# Substitutions in a minibinder against a Heyndrickxia decarboxylase

The target was 2-oxo-4-hydroxy-4-carboxy-5-ureidoimidazoline decarboxylase from Heyndrickxia.

Target sequence: MMLTIHELNQATQDEFVEQLGGIFEHSPWIPKKAAFFRPFSSLDELHRTMVQIVENSGEDLKLALIREHPNLGERIAMSEDSVSEQKGAGLCDLTRDEYEKFKTANAQYMEKFGFPFILAVRGKNKGQIYGAMLARLDNSREEEIETALQQIYQIAYFRLEELFRTSIENERMEDHEFRSAE

Starting binder sequence: METRVERVQRLIRRHARNHQQLVEKYNELKDTDPEMARLAFSLVIQSIENLQRSFALLIEAIEEAQ

In silico complex, binder last:
């Protein structure tokens, strides 16, 4: 699929919202507001705008957004059949002991926080994922809401990259240099 | 091939254009849609931070070129 920033800038509001509907789970209010801020000059600018829309929303909308996202631990607990993304993170190769550790940590997380464990898994192995679950169990609820949102923003960035393939590469290279100075 | 100074200058122009467009959006909204105006203002503030970082990059690029 080849979508460009130019095409999004020229789209109707309905088309814009439809095209971006998969970036944040079941949250069309985000691209609906983002459309008002066209034109965008880059993927990074679009992403930052959508992040600010969430950041400027109330806690109820932030929690609703978190609750719409898939629970990584629950996906691990499902059969191999659900699993192409998890396979990329090495999660298909869990021993029985490792599986039970993930399942236990996820149950503890759900009991403590009452919302799904969300982690952007690209580039992480099973040890890093398990380590993140354990470390985040030590967060306060307020800290964990912020941490979950940061993971959602990272997932959204990866989804935007997937959506905008070749035409975004040049703009991303420029933003990479800018981000490296941060 | 473009120099680092030239790349950063292009980045600054992009961020400046984005900043100006956001200010215009804020001015359109401030009397008609307070919720969206607050969002636009937060984006204006973010755009100023982006410009500040890009000027820091320019200074660095100029020093490197010496």
């Amino acid at each position: 699929m080849m979508l460009t920033i130019h095409e999004l800038n020229q789209a109707t509001q309905d088309e814009f919202v439809e095209q971006l509907g998969g970036i944040f789970e079941h949250s069309p209010w985000i691209p609906k507001k983002a459309a008002f801020f066209r034109p965008f000059s880059s993927l990074d600018e679009l992403h930052r705008t959508m992040v600010q829309i969430v950041e400027n929303s109330g806690e109820d909308l932030k929690l609703a957004l978190i609750r719409e996202h898939p629970n990584l631990g629950e996906r691990i607990a499902m059969s191999e059949d659900s699993v192409s993304e998890q396979k990329g993170a090495g999660l298909c190769d869990l021993t029985r002991d490792e599986y039970e550790k993930f399942k236990t940590a996820n149950a503890q997380y759900m009991e403590k926080f009452g919302f799904p464990f969300i982690l952007a898994v690209r580039g992480k192995n099973k040890g890093q994922i398990y380590g993140a679950m354990l470390a985040r169990l030590d967060n306060s609820r307020e800290e964990e809401i912020e941490t979950a949102l940061q993971q959602i923003y990272q997932i959204a960035y990866f989804r935007l990259e997937e959506l905008f393939r070749t035409s975004i590469e040049n703009e991303r290279m420029e933003d990479h240099e800018f981000r490296s100075a941060e | 091939m473009e120099t680092r100074v030239e790349r950063v200058q292009r980045l600054i122009r992009r961020h400046a254009r984005n900043h100006q467009q956001l200010v215009e959006k804020y001015n359109e909204l401030k009397d008609t849609d307070p919720e969206m105006a607050r969002l636009a203002f937060s984006l204006v503030i973010q755009s100023i931070e982006n410009l500040q970082r890009s000027f820091a990059l320019l200074i660095e690029a100029i020093e490197e070129a010496q």

All structures and substitution effects were predicted computationally, and none was measured.

## 1. Positions 11 and 50

Arginine in place of Leu11, with phenylalanine in place of Asn50, was expected to hurt the starting binder, which served as the first baseline. Leu11, on helix 1, had no stable target contact, and Asn50, on helix 2, only grazed target Arg48. The mutant could not be placed reliably on the target, leaving the cause unclear.

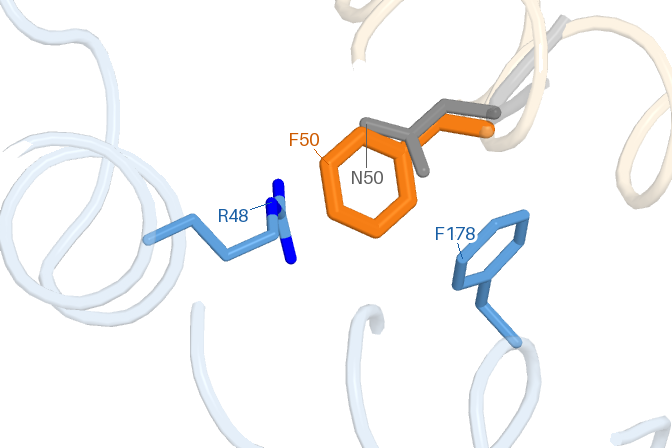
Phenylalanine in place of Asn50, overlaid on the baseline pose near target Arg48 and Phe178, with the old side chain gray, the new one orange and target residues blue. In every panel, a dashed line is a polar contact in that particular model; the description keeps to bonds found in a majority of the models.

## 2. Positions 25 and 46

Glutamate in place of Lys25 and phenylalanine in place of Gln46 were expected to hurt severely. Lys25 had hydrogen-bonded to the backbone of target Phe36 and Arg38 and rested against Phe37, while Gln46 lay against target Arg48 and Gln52. No dependable binding mode emerged. Glutamate cannot donate hydrogen bonds to backbone carbonyls, which may have contributed.

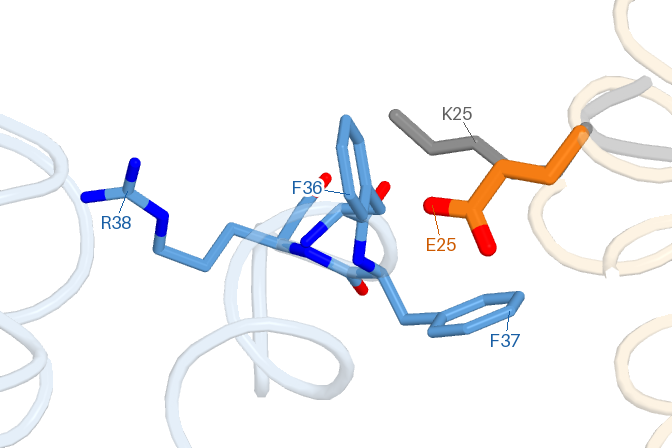
Glutamate in place of Lys25, overlaid on the baseline pose near target Phe36, Phe37 and Arg38.

## 3. Position 41

Leucine in place of Phe41 was expected to make little difference and was not kept. Neither hydrophobic side chain at this helix 2 position engaged the target consistently, although binder Leu29 gained contact with target Phe36.

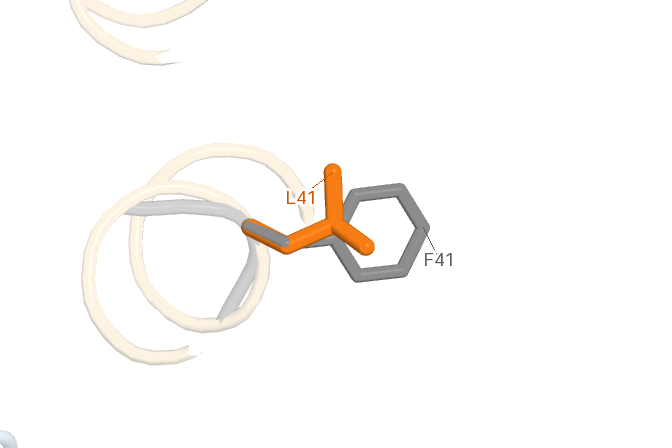
Leucine in place of Phe41, with no target residue close enough to show.

## 4. Position 10

With histidine in place of Arg10, the change was expected to hurt. Arg10, on helix 1, had no persistent partner in the baseline and the mutant's placement was uncertain, so the contacts did not explain the loss.

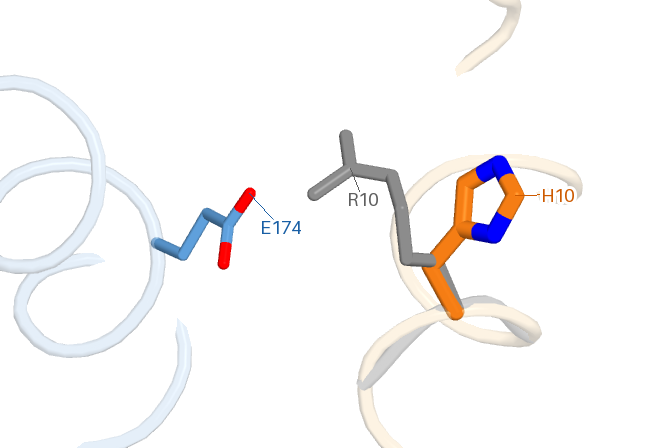
Histidine in place of Arg10, overlaid on the baseline pose near target Glu174.

## 5. Positions 14 and 57

Histidine in place of Arg14, paired with valine in place of Leu57, was expected to hurt. Arg14 had leaned on target Ser41, whereas Leu57 lacked a regular contact. Histidine's shorter reach may have mattered, but the mutant's pose was unreliable and neither substitution was tested alone.

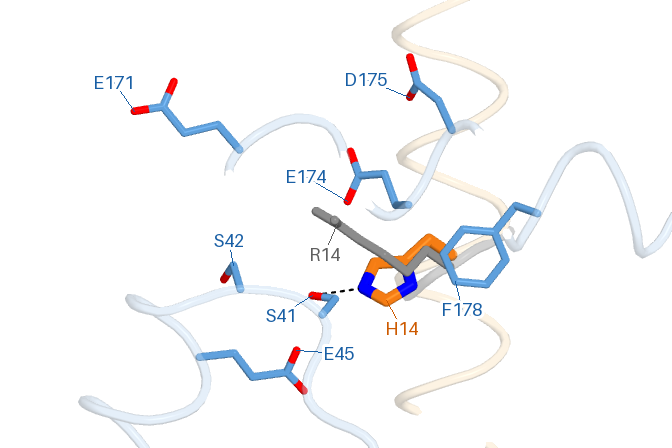
Histidine in place of Arg14, near target Ser41, Glu174 and Asp175.

## 6. Positions 21 and 44

Histidine in place of Gln21 and isoleucine in place of Val44 were expected to help, and this mutant became the baseline. Gln21, on helix 1, had only brushed target Pro39, whereas His21 hydrogen-bonded to the backbone of target Phe37 and Arg38. Binder Lys25 lost its bond to Arg38, but it and Leu29 gained packing against target Phe36. Position 44 made no lasting contact in either design, so backbone recognition by His21 was the likelier, though unproven, cause.

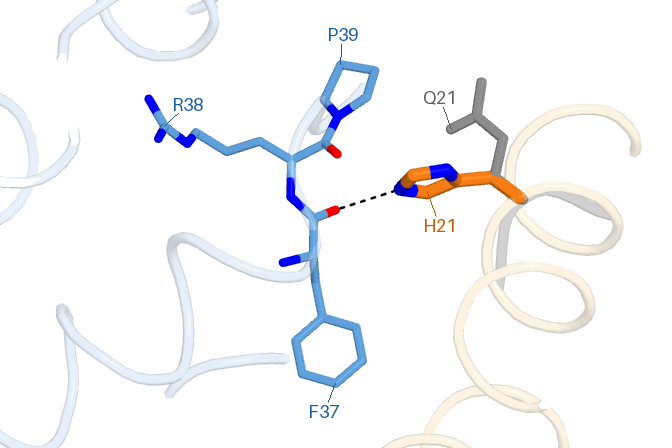
Histidine in place of Gln21, near target Phe37, Arg38 and Pro39.

## 7. Positions 10 and 36

Tyrosine in place of both Arg10 and Met36 was expected to hurt greatly. In the new baseline, Arg10 formed a salt bridge with target Glu174, and Met36, on helix 2, nestled against target Lys33, Phe36 and Phe37. The mutant had no trustworthy pose. Either losing the charge pair or exchanging flexible methionine for a rigid ring could have been responsible.

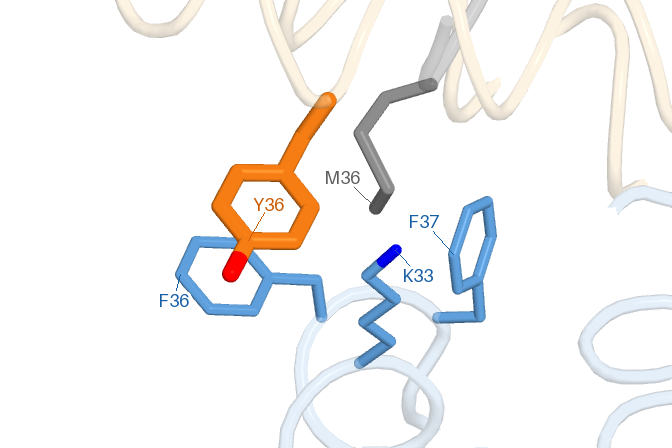
Tyrosine in place of Met36, near target Lys33, Phe36 and Phe37.

## 8. Positions 25 and 40

Phenylalanine in place of Lys25, with aspartate in place of Ala40, was predicted to be neutral, and the baseline stood. Phe25 still touched target Phe36 but could not bond to its backbone, and both positions lost contact with target Phe37. Asp40 instead formed a salt bridge with target Lys33. The binder adopted a different pose, so this did not show that the original interface tolerated a charge at position 40.

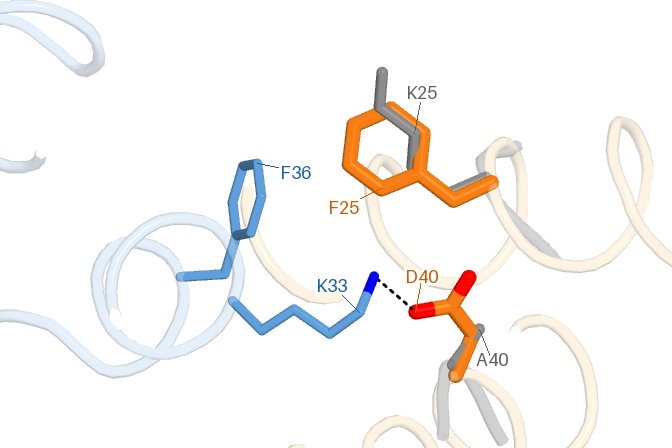
Phenylalanine in place of Lys25 and aspartate in place of Ala40, near target Lys33 and Phe36, with the old binder overlaid on the new pose.

## 9. Position 22

Histidine in place of Leu22 was expected to hurt. Leucine had packed from helix 1 against target Phe37, while histidine met target Thr49 and hydrogen-bonded to Gln52. The binder shifted, breaking the salt bridges from its Arg4 and Arg7 to target Glu177. Binder Arg14 paired with target Asp44 but also approached the like-charged Arg48. A nonpolar partner for Phe37 probably helped hold the helix in register.

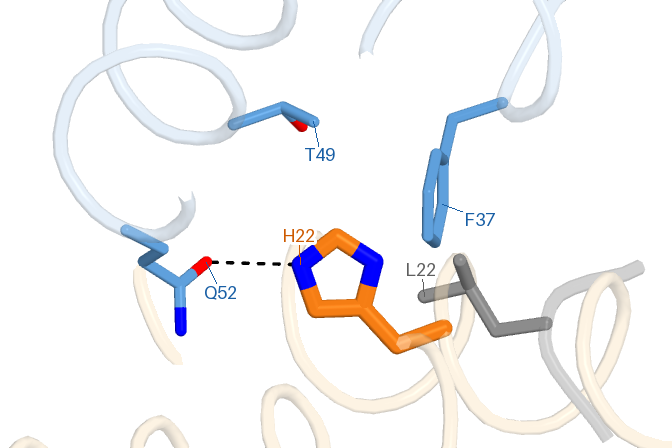
Histidine in place of Leu22, near target Phe37, Thr49 and Gln52.

## 10. Positions 28 and 42

Together, tryptophan in place of Glu28 and alanine in place of Ser42 were expected to help, and both entered the baseline. Glu28 had skimmed target Phe36, and Trp28 found no consistent partner in this prediction. Ala42 traded serine's hydrogen bonds to target Gln52 and Asn56 for simple packing against Gln52, while binder Arg14 and Arg53 lost salt bridges. The contacts did not account for the gain, although alanine's preference for helices may have contributed.

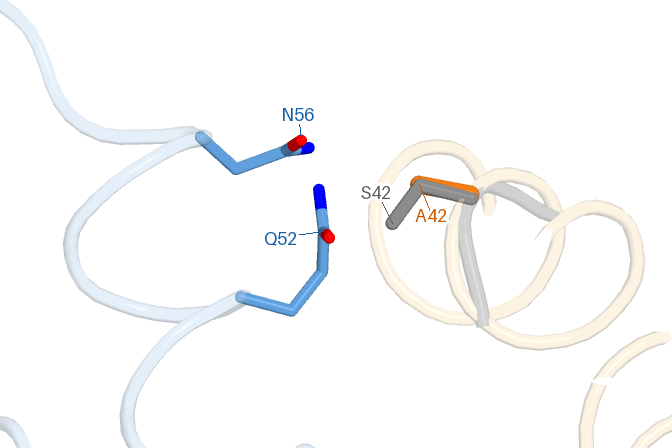
Alanine in place of Ser42, near target Gln52 and Asn56.

## 11. Positions 18 and 54

Arginine in place of Asn18 and aspartate in place of Ser54 left the prediction essentially unchanged, and the pair was not adopted. Asn18, on helix 1, had hydrogen-bonded to target Glu45. Arg18 formed a salt bridge there, lay against target Phe40, and bonded to Thr49 and the backbone of Phe37 and Pro39. Position 54, on helix 2, barely reached target Phe178 in either form.

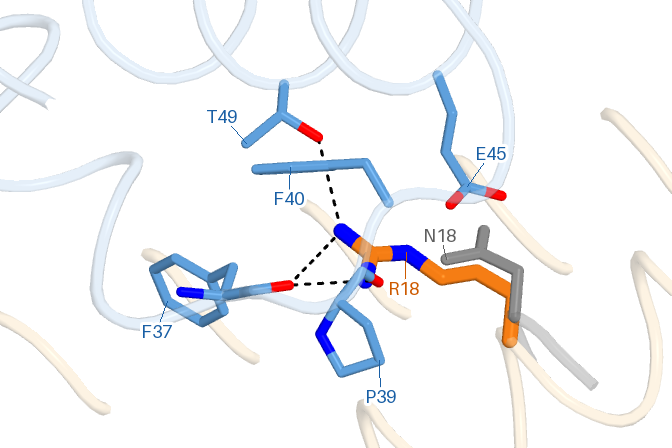
Arginine in place of Asn18, near target Phe37, Pro39, Phe40, Glu45 and Thr49.

## 12. Position 18

On its own, arginine in place of Asn18 was expected to help, and it was carried forward. It made the same contacts as in mutant 11, its length apparently letting it span target Glu45 and the nearby loop backbone. Binder Arg14 also regained a salt bridge with target Asp175. By comparison, Asp54 seemed to have cancelled the benefit, perhaps because aspartate suits helices poorly or was repelled by the target's acidic C-terminal segment.

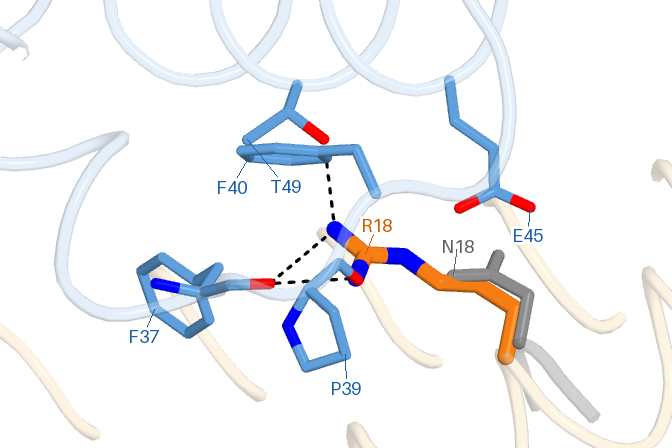
Arginine in place of Asn18, with target Phe37, Pro39, Phe40, Glu45 and Thr49.

## 13. Positions 14 and 18

Methionine in place of Arg14, combined with proline in place of Arg18, was expected to hurt badly. Met14 gave up the salt bridges to target Glu174 and Asp175, and Pro18 retained only packing against target Glu45. Both polar networks disappeared, and proline may also have distorted helix 1.

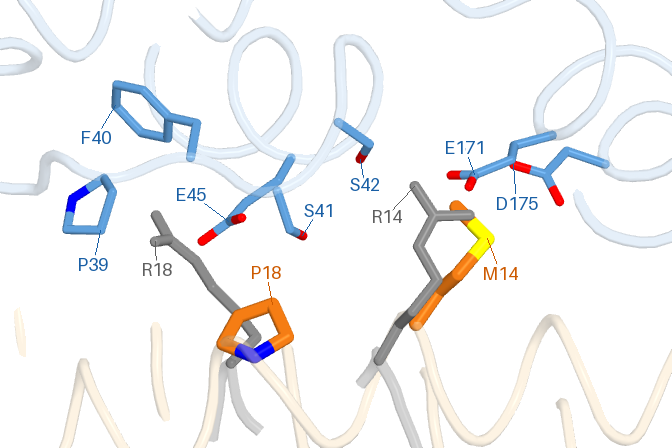
Methionine in place of Arg14 and proline in place of Arg18, near target Ser41, Glu45 and Asp175.

## 14. Positions 18 and 42

This mutant carried asparagine in place of Arg18 and tyrosine in place of Ala42, a combination expected to hurt greatly. Asn18 merely touched target Glu45. Tyr42 lay against target Gln52 and Asn56, while binder Leu39 lost contact with target Lys33 and Asn56. Reversing mutant 12 probably explained part of the loss, and crowding by tyrosine may have added to it.

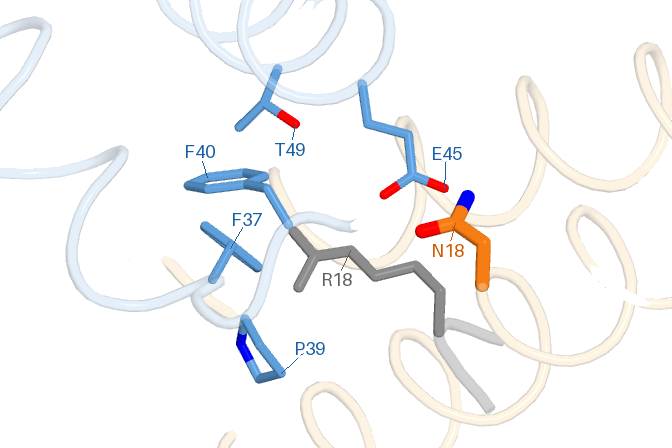
Asparagine in place of Arg18, near target Phe37, Pro39, Phe40, Glu45 and Thr49.

## 15. Positions 11 and 54

Lysine in place of Leu11 and leucine in place of Ser54 were expected to hurt. In this baseline Leu11 rested on target Phe178, which Ser54 grazed. Neither replacement kept a stable contact, and binder Arg4 and Arg7 lost their salt bridges to target Glu177. A charged residue plausibly suited the aromatic ring poorly, consistent with mutant 1, although neither mutant isolated position 11.

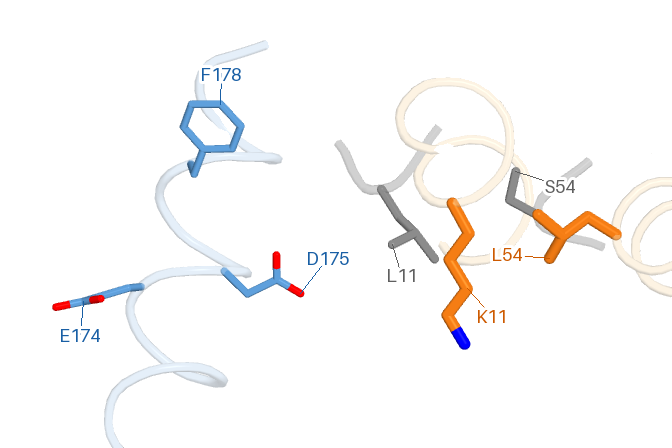
Lysine in place of Leu11 and leucine in place of Ser54, near target Glu174, Asp175 and Phe178.

## 16. Positions 14 and 40

Introducing lysine in place of Arg14 and histidine in place of Ala40 was expected to hurt severely. Arg14 had bridged target Glu174 and Asp175, and Ala40 had sat against target Phe37. Because lysine preserved the charge, crowding by histidine was a plausible cause, but no credible pose was available to confirm it.

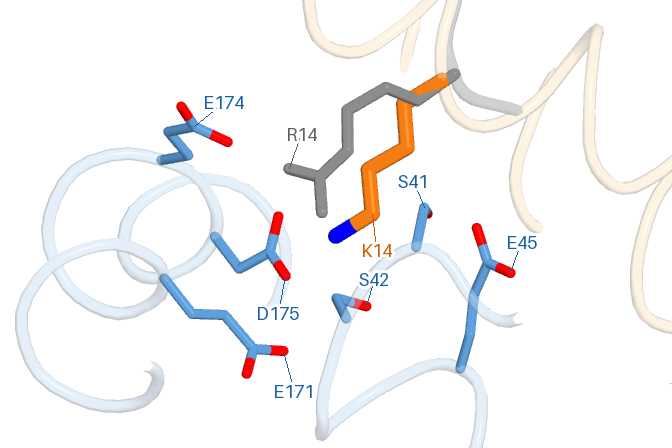
Lysine in place of Arg14, overlaid on the baseline pose near target Glu174 and Asp175.

## 17. Positions 11 and 46

Valine in place of Leu11, with histidine in place of Gln46, was expected neither to help nor to hurt, and the baseline remained. Val11 preserved hydrophobic contact with target Phe178, now joined by binder Val8. His46 stayed against target Arg48 but lost glutamine's hydrogen bonds to that residue's backbone and to Gln52. New packing elsewhere may have compensated.

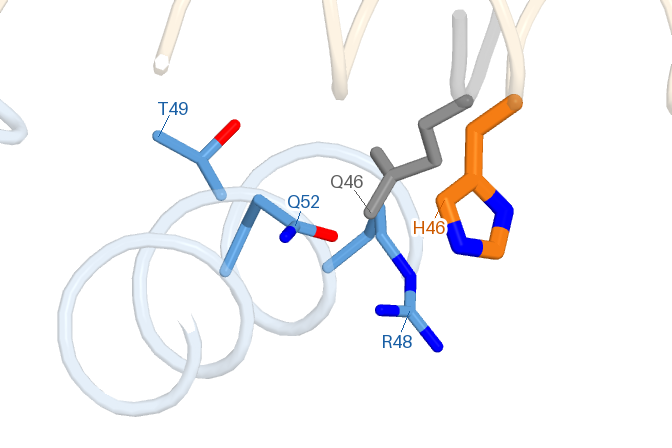
Histidine in place of Gln46, near target Arg48, Thr49 and Gln52.

## 18. Position 18

Glutamate in place of Arg18 had little predicted effect and was not retained. Arginine's network gave way to a hydrogen bond with target Ser41 and a salt bridge with target Arg48, despite the nearby like charge of Glu45. This surface apparently offered partners for either charge.

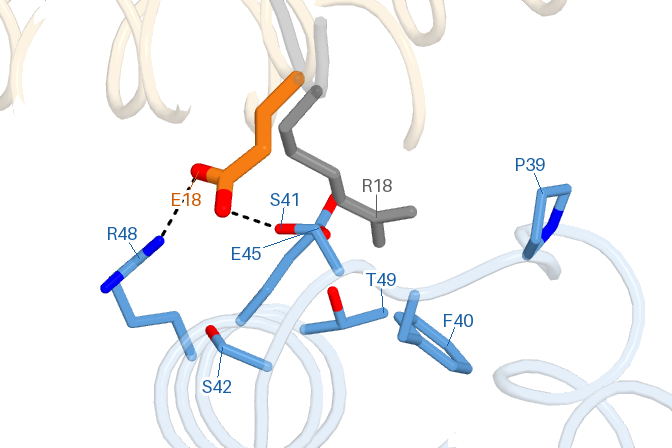
Glutamate in place of Arg18, near target Ser41, Glu45 and Arg48.

## Final design and target preferences

Mutant 12 was the best design, with a large predicted improvement over the start. It carried Arg18, His21, Trp28, Ala42 and Ile44, and its interface was modelled with confidence.

Final binder sequence: METRVERVQRLIRRHARRHQHLVEKYNWLKDTDPEMARLAFALIIQSIENLQRSFALLIEAIEEAQ

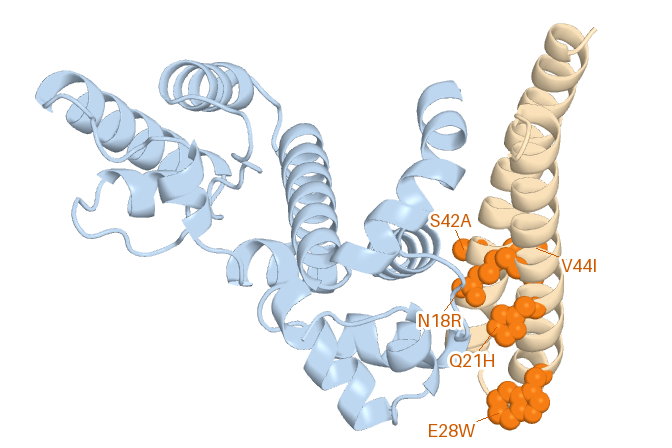
The final complex, with the target pale blue, the binder pale orange and side chains that differ from the start as orange spheres.

The predictions favored a nonpolar cover over target Phe36 and Phe37, supplied by binder Leu22, Trp28, Leu29, Met36, Leu39, Leu43 and the small Ala40. Beside it, they favored hydrogen-bond donors for the target backbone at His21 and Lys25, and a long charged residue at position 18, either arginine or glutamate. Compact Ala42 and polar Gln46 met target Gln52.

At the target's C-terminal segment, the preferred design paired binder arginines 4, 7, 10, 14 and 53 with acidic residues and set aliphatic side chains at positions 11 and 57 against target Phe178. Histidine at position 10 or 22 was disfavored, as was aspartate at 54 alongside Arg18. Paired substitutions argued less directly against positive charge at 11, replacing Arg14, proline at 18, glutamate at 25, and bulky rings at 36, 40 or 42.